The starting design is a nanobody of 113 residues, set against a surface antigen domain-containing protein from Roseateles. All the structures and outcomes here are computed predictions, with no experimental check.

Target: MTLGPPAQAAGWIAALKNTPAESFDDEDLQMFLAAGVKALNAEGTPEVVNWSNPATGAAGRFKELRRTETKDGRTCKRLQIWVSMKKWGEKSSVWMACKSEQGRWGLAAAK

Starting nanobody: DVQLQASGGGSVQAGGSLRLSCVASQNIFSTYLAGWYRQVPGSQRERVALILQSVTFYAGSVEGRFTISRDNAKNSIYLQMNNLKPEDSAVYYCRARKSDDYWGQGTQVTVSS

In silico complex, binder last:
């Protein structure tokens, strides 16, 4: 019985749904995911991770809001994720990301 | 100069499973954005699943049914496809992208009802 976000069902696709990110091309998505990896793997003081693609006008950023550990030692991060396309309005959402025993980050809605 | 070879396609009944493999001629999957795309004739190629380091991404239509994985020792990525539906029928292509952009030749998946 596998329940919840480890199957990636609410993961990165959910963070992009109903946002300007739905129009991201492959290069935009690569930059988005690379920024996400950088933010999730950061160990020091949290810094905002920005990215942009001038060719398409896509942009975004990641901010770690909080870092915790579960009882079994897995790292979790509360992330705010912003996405925008061209000069249109920016959208943001907050997510909880936890690192699995296999080392993969699963996302779930924080609120 | 990097070549990707996709395999594992075939014909199955709806509800069945298939596992696609993509082997690279060099070690690129550890650092490249890698994944699977699919295309039905007359339509645009669509993203199915991507993997970058420890992060995966899935199209909504396949989430919960498909799983992408990577084996860096074998220079390979895989797509496990479960609970297949007729609308999953397509040619599946693997891709690896960084500053360069490599595509495999494709493997046909046919799901009959």
């Amino acid at each position: 019985m596998t329940l919840g976000p480890p199957a990636q069902a609410a993961g990165w696709i959910a963070a992009l749904k109903n946002t300007p990110a739905e129009s991201f091309d492959d290069e935009d998505l690569q930059m988005f995911l690379a920024a996400g990896v950088k933010a999730l793997n950061a160990e020091g003081t949290p810094e905002v991770v920005n990215w942009s693609n001038p060719a398409t006008g896509a942009a975004g950023r990641f901010k770690e809001l909080r870092r915790t550990e579960t009882k079994d030692g897995r790292t979790c991060k509360r992330l705010q994720i912003w996405v925008s396309m061209k000069k249109w309005g920016e959208k943001s959402s907050v997510w909880m990301a936890c690192k699995s025993e296999q080392g993969r980050w699963g996302l779930a809605a924080a609120k | 100069d990097v070549q990707l070879q996709a395999s594992g396609g075939g014909s199955v009944q709806a509800g069945g499973s298939l596992r696609l493999s993509c082997v690279a001629s060099q070690n690129i999957f550890s650092t490249y954005l890698a994944g699977w795309y699919r295309q039905v004739p007359g339509s645009q190629r669509e993203r199915v699943a991507l993997i970058l380091q420890s992060v995966t991404f899935y199209a909504g239509s396949v989430e919960g049914r498909f799983t992408i994985s990577r084996d860096n020792a074998k220079n390979s990525i895989y797509l496990q496809m479960n609970n297949l539906k007729p609308e999953d029928s397509a040619v599946y292509y693997c891709r690896a992208r960084k500053s360069d952009d490599y595509w495999g030749q494709g493997t046909q998946v046919t799901v009959s009802s």

Residues are numbered sequentially along each chain, without an antibody numbering scheme. The nanobody lies across a helical face of the target. Its CDR2 loop covers a hydrophobic patch that includes target Trp12, Ile13, Leu16, Leu29, Leu33 and Val37, and reaches a strand at Arg104 and Trp105. Binder Tyr37 and Arg47 from the framework, with Arg95 from CDR3, gather around target Asp26. Each step mutates the running best, initially this design, and is compared with it.

Problem: What does Val55Arg do in the binder's CDR2?

Solution: It is predicted to weaken binding. Val55 rests against target Trp12 and Val37, and with arginine the complex has no reliable pose. A long, charged side chain probably fits poorly among these greasy neighbours. Valine stays.

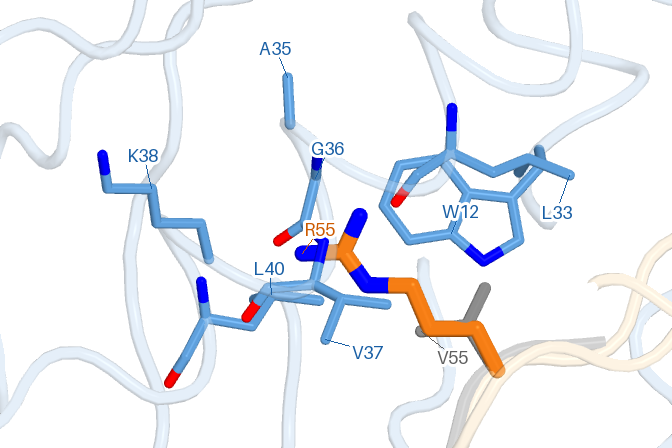
Val55Arg overlaid on the earlier pose near target Trp12 and Val37, with the old side chain gray, the new one orange and target residues blue. These views use one predicted model apiece and draw its polar contacts as dashes; only those that persist from model to model count as bonds in the text.

Problem: How does the binder fare with Leu33Ile in CDR1 and Arg97Glu in CDR3 together?

Solution: The pair is expected to hurt. Binder Leu33 lies against target Gln30, while Arg97 touches Glu27 and hydrogen bonds to Gln30. The variant cannot be placed with confidence, and this step alone cannot divide the blame. Both mutations are dropped.

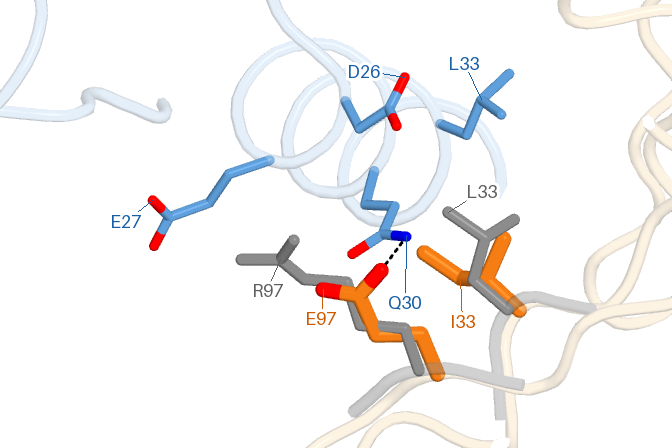
Leu33Ile and Arg97Glu beside target Asp26, Glu27, Gln30 and Leu33.

Problem: What about Arg97Glu by itself?

Solution: This variant is predicted to bind more weakly. Its pose is uncertain too, so Arg97Glu is enough to do harm, and the effect of Leu33Ile remains unknown. Glutamate likely gives up the hydrogen bond to target Gln30 while bringing negative charge near Asp26 and Glu27. Arginine is kept.

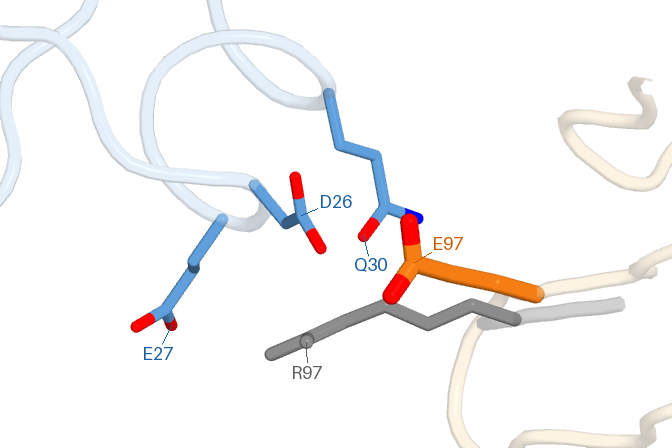
Arg97Glu with target Asp26, Glu27 and Gln30.

Problem: Does Leu52Met in CDR2 make a difference?

Solution: Predicted binding is about the same. Leucine contacts target Leu33, Ala34 and Val37, and methionine keeps only Ala34 and Val37. Elsewhere, binder Ser54 gains a hydrogen bond to target Trp105, and binder Tyr37 loses its bond to Asp26. The gains and losses may simply cancel, and the running best keeps leucine.

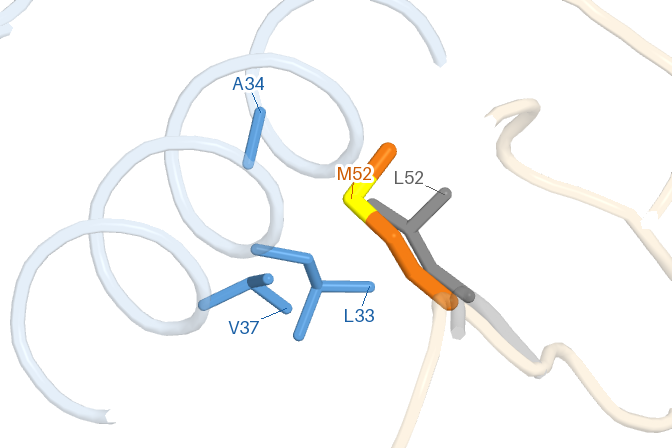
Leu52Met against target Leu33, Ala34 and Val37.

Problem: What follows from Arg95His in CDR3?

Solution: Weaker binding is predicted. Arg95 forms a salt bridge with target Asp26, whereas the histidine variant finds no dependable position on the target. Histidine is shorter and mostly uncharged at neutral pH, so it probably cannot replace that pairing. The mutation is set aside.

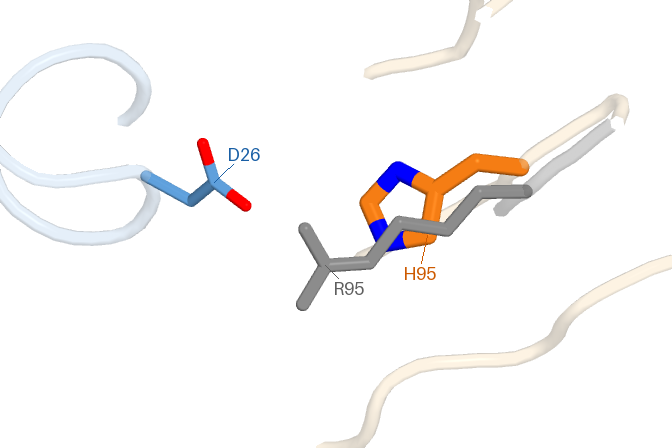
Arg95His next to target Asp26.

Problem: How does Thr56Ile in CDR2 compare?

Solution: It is expected to make little difference. Threonine only grazes target Gln8 and Trp12. Isoleucine leans on Arg104 and has a hydrogen bond to Trp12 involving the backbone, and binder Ser54 picks up a hydrogen bond to target Asn41. However, binder Tyr37 loses both its hydrogen bond and its packing with Asp26. Contacts gained at one end of the interface seem to be paid for at the other, and threonine remains.

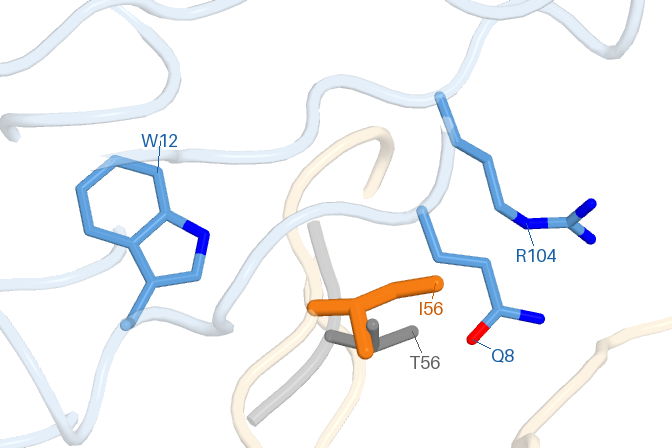
Thr56Ile among target Gln8, Trp12 and Arg104.

Problem: What happens with Gln53Leu, also in CDR2?

Solution: The mutation is expected to hurt. Gln53 sits against target Val37, which might seem a natural partner for leucine, yet no trustworthy pose emerges. The contacts do not explain this result. Glutamine is retained.

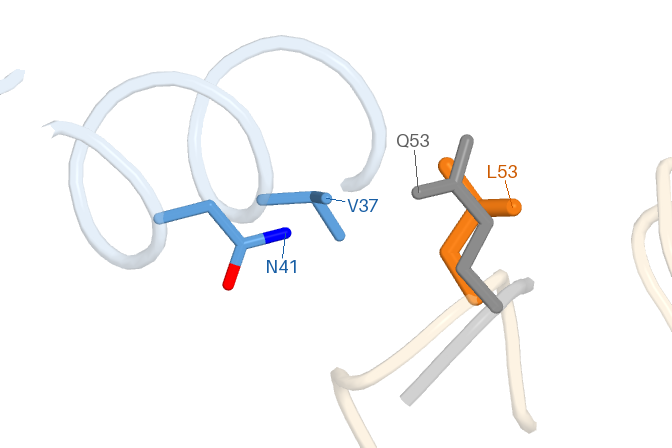
Gln53Leu near target Val37 and Asn41.

Problem: How does the binder respond to Val55Trp?

Solution: It is predicted to bind more weakly. Valine's fit against target Trp12 and Val37 gives way to an unsettled complex. Tryptophan is hydrophobic, but its double ring is probably too large for the space, which suggests that size matters here as well as polarity. It is not adopted.

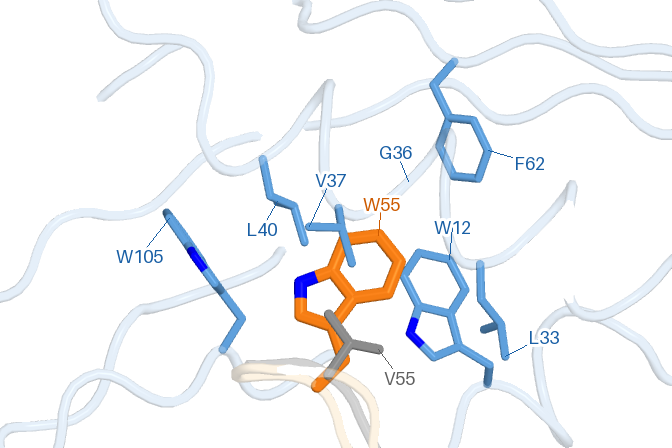
Val55Trp surrounded by target Trp12, Leu33, Gly36, Val37, Leu40 and Trp105.

Problem: What is the effect of combining Leu33Tyr and Val55Glu in the binder?

Solution: Together they are predicted to weaken binding. The original residues touch target Gln30 from position 33, and Trp12 and Val37 from position 55; the new contacts cannot be read reliably. Burying a carboxylate in a hydrophobic patch is a plausible cost, but neither mutation is isolated here. The running best is unchanged.

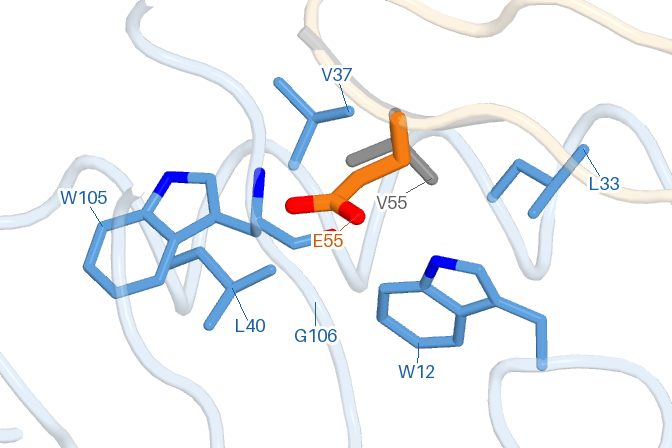
Val55Glu overlaid on the earlier pose, near target Trp12, Leu33, Val37 and Leu40.

Problem: Where does Leu33Pro leave the binder?

Solution: Binding is predicted to be weaker. Leucine meets target Gln30, but with proline the binding arrangement is in doubt. Proline has little reach, restricts the backbone and lacks an amide hydrogen, so it may lose the contact or distort CDR1. Leucine stays.

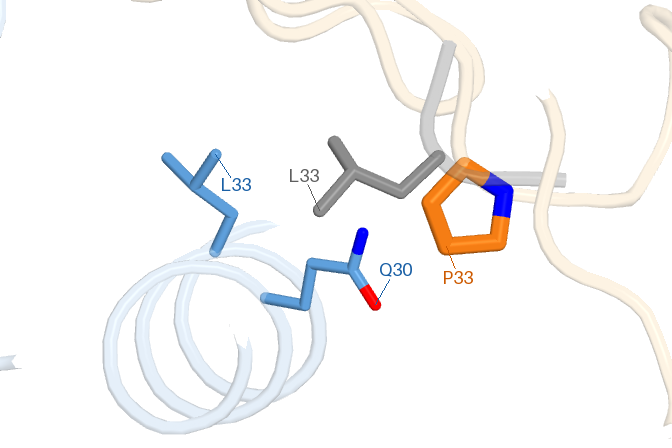
Binder Leu33Pro facing target Gln30 and Leu33.

Problem: What does Lys98Tyr in CDR3 bring?

Solution: It is expected to hurt. Lys98 only brushes target Gln30, yet the tyrosine variant has no convincing pose. So faint a contact does not account for the loss, though removing a positive charge near an acidic surface could contribute. Lysine is kept.

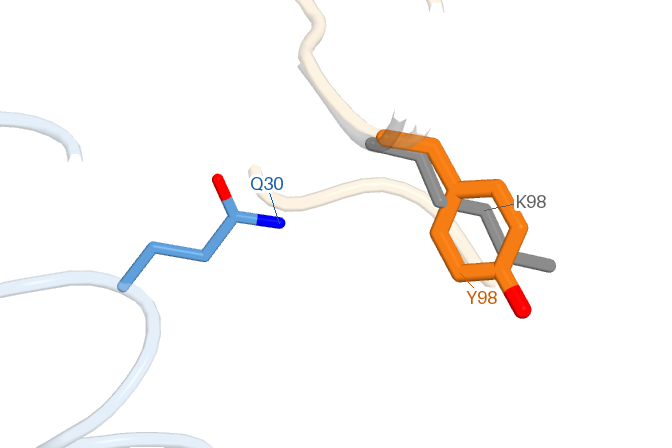
Lys98Tyr overlaid on the earlier pose beside target Gln30.

Problem: How does Ser54Tyr in CDR2 turn out?

Solution: The prediction is for weaker binding. Ser54 nestles against target Arg104 and shares a backbone-to-backbone hydrogen bond with Trp105. With tyrosine, the nanobody's placement becomes uncertain. A broad, rigid ring may be hard to accommodate where two backbones approach so closely, and the mutation is discarded.

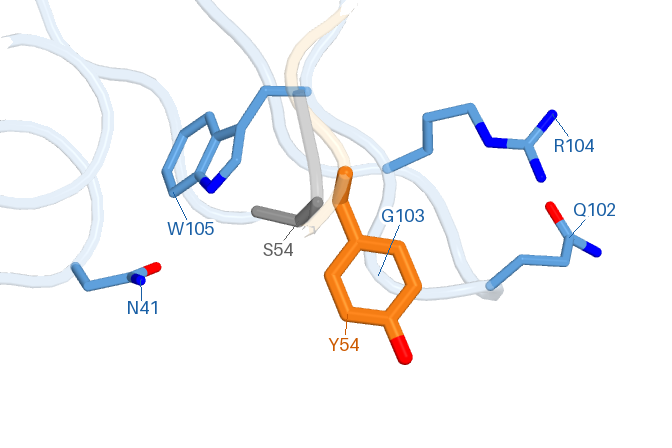
Ser54Tyr near target Asn41, Gly103, Arg104 and Trp105.

Problem: What do Val55Ile and Thr56Glu do together in CDR2?

Solution: This design is predicted to bind much more tightly. Ile55 keeps valine's contacts with target Trp12 and Val37 and adds Gly36 and Leu40. Where threonine hardly met the target, Glu56 lies along Arg104 and forms a salt bridge with it.

One extra carbon plausibly fills the hydrophobic site better, while the acid complements a positive charge beside it. Neither mutation is tested alone, so the credit belongs to the pair. Both enter the new running best.

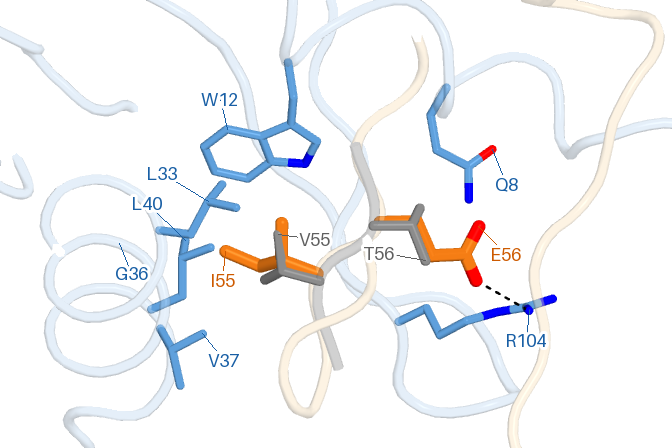
Val55Ile and Thr56Glu with target Trp12, Gly36, Val37, Leu40 and Arg104.

Problem: With Glu56 in place, what does Ile55Thr do?

Solution: It is predicted to weaken binding sharply. Isoleucine contacts target Trp12, Gly36, Val37 and Leu40, while the threonine variant has no secure pose. Threonine is branched in the same way, but it is smaller and carries a hydroxyl. Taken with arginine and tryptophan, this points to a site that suits a medium-sized aliphatic side chain. Ile55 stays.

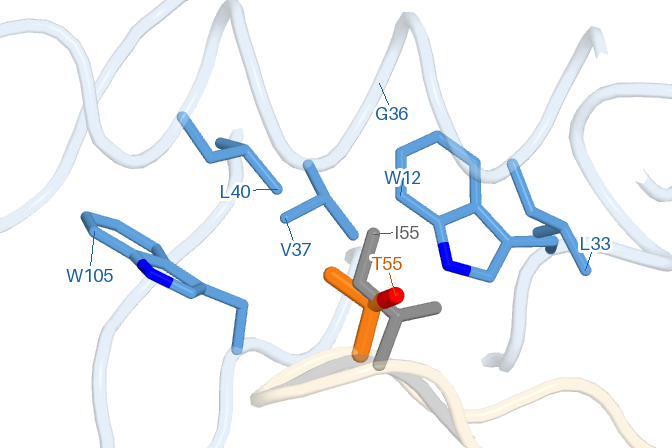
Ile55Thr amid target Trp12, Leu33, Gly36, Val37 and Leu40.

Problem: How do binder mutations Leu33Ala in CDR1 and Phe57His in CDR2 fare as a pair?

Solution: They are expected to hurt a great deal. In the running best, binder Leu33 touches target Gln30, and Phe57 spreads across target Trp12, Ile13, Leu16, Leu29 and Leu33. The double mutant cannot be positioned reliably. Alanine shortens one side chain and histidine puts a polar ring into a greasy cluster, so either or both could be responsible. Neither is carried forward.

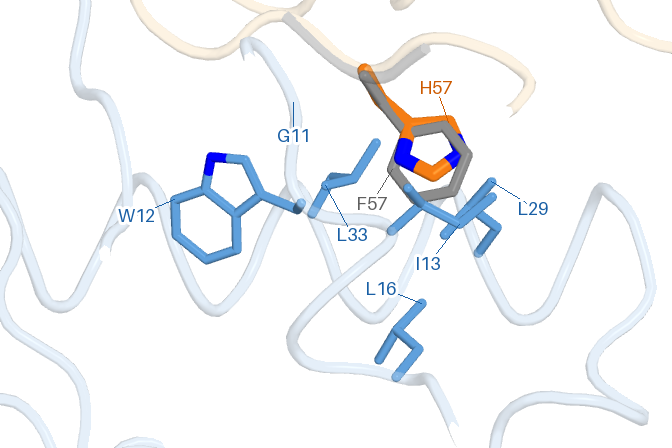
Phe57His against target Trp12, Ile13, Leu16, Leu29 and Leu33.

Problem: What comes of Ser54Gln in CDR2?

Solution: It is predicted to strengthen binding. In the running best, Ser54 offers just its backbone hydrogen bond with target Trp105. Glutamine preserves that bond, adds one to Asn41, and packs against Gly103 and Trp105. A slender, flexible side chain can apparently reach a polar partner where tyrosine, tried in the starting design, may have been too bulky. Gln54 joins the running best.

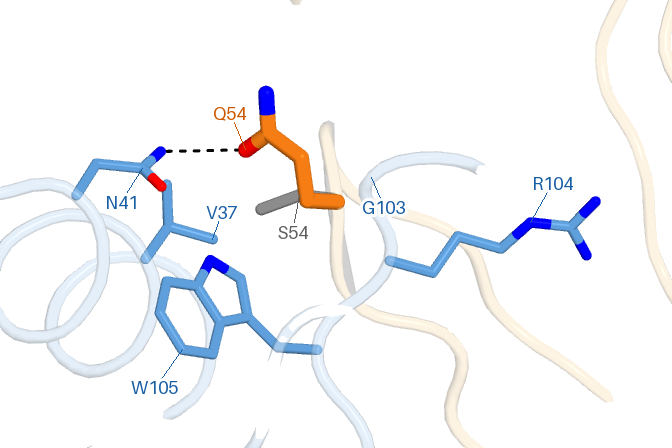
Ser54Gln with target Asn41, Gly103, Arg104 and Trp105.

Problem: What does binder Leu33Tyr do as a single mutation?

Solution: It is expected to help. Leucine reaches only target Gln30, whereas tyrosine covers Leu29, Gln30 and Leu33 and hydrogen bonds to Asp26. Two contacts lapse, those of binder Leu52 with target Val37 and binder Ile55 with target Leu40.

Tyrosine seems to suit this boundary, with a ring for the hydrophobic side and a hydroxyl for the acidic side. That makes Val55Glu the likelier culprit in their earlier pairing, although the surrounding design has since changed. Tyr33 is kept.

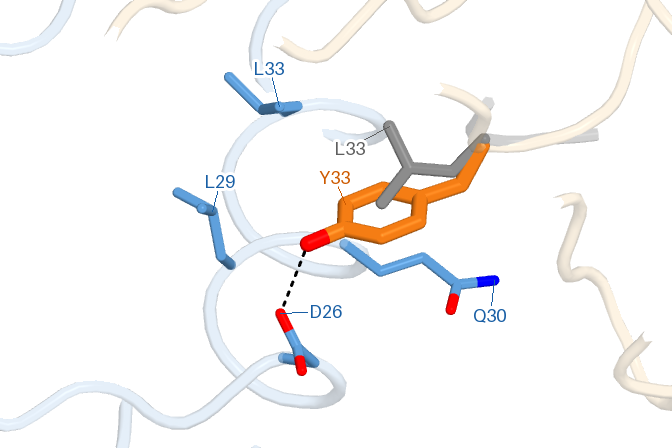
Binder Leu33Tyr with target Asp26, Leu29, Gln30 and Leu33.

The best design overall carries Leu33Tyr, Ser54Gln, Val55Ile and Thr56Glu. It is predicted to bind much more tightly than the start, and its interface is modelled with confidence.

Final nanobody: DVQLQASGGGSVQAGGSLRLSCVASQNIFSTYYAGWYRQVPGSQRERVALILQQIEFYAGSVEGRFTISRDNAKNSIYLQMNNLKPEDSAVYYCRARKSDDYWGQGTQVTVSS

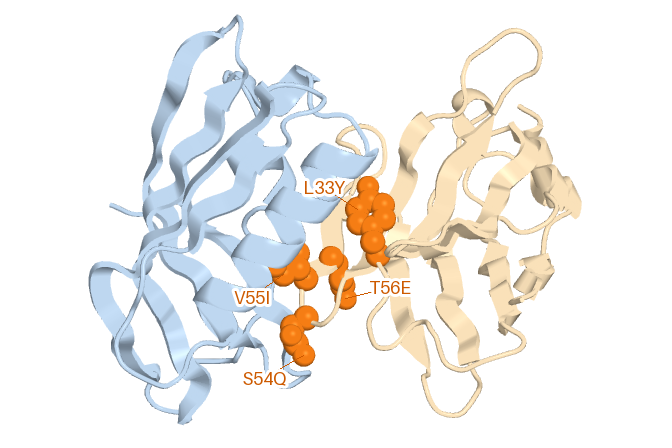
The whole final complex, with the target pale blue, the binder pale orange and the side chains that differ from the start as orange spheres.

What, then, does this target want? On its hydrophobic patch, the predictions favor a medium-sized aliphatic residue at binder position 55, with isoleucine against target Trp12, Gly36 and Val37. Phe57 covers the adjoining surface, and position 52 accepts leucine or methionine. Along the target's strand, they favor Gln54, which bonds to Asn41 while holding the backbone link to Trp105. Glu56 pairs with target Arg104, though its benefit is seen only together with Ile55.

Around target Asp26, Glu27 and Gln30, the predictions favor positive charges and hydrogen bond donors. Binder Arg47 and Arg95 make the salt bridges to Asp26, Tyr33 and Tyr37 add hydrogen bonds to it, and Arg97 holds Gln30.

They argue against charged, polar or oversized residues at binder position 55, tyrosine at 54, proline at 33, histidine at 95 and glutamate at 97. They also favor keeping Gln53 and Lys98, for reasons the contacts leave open.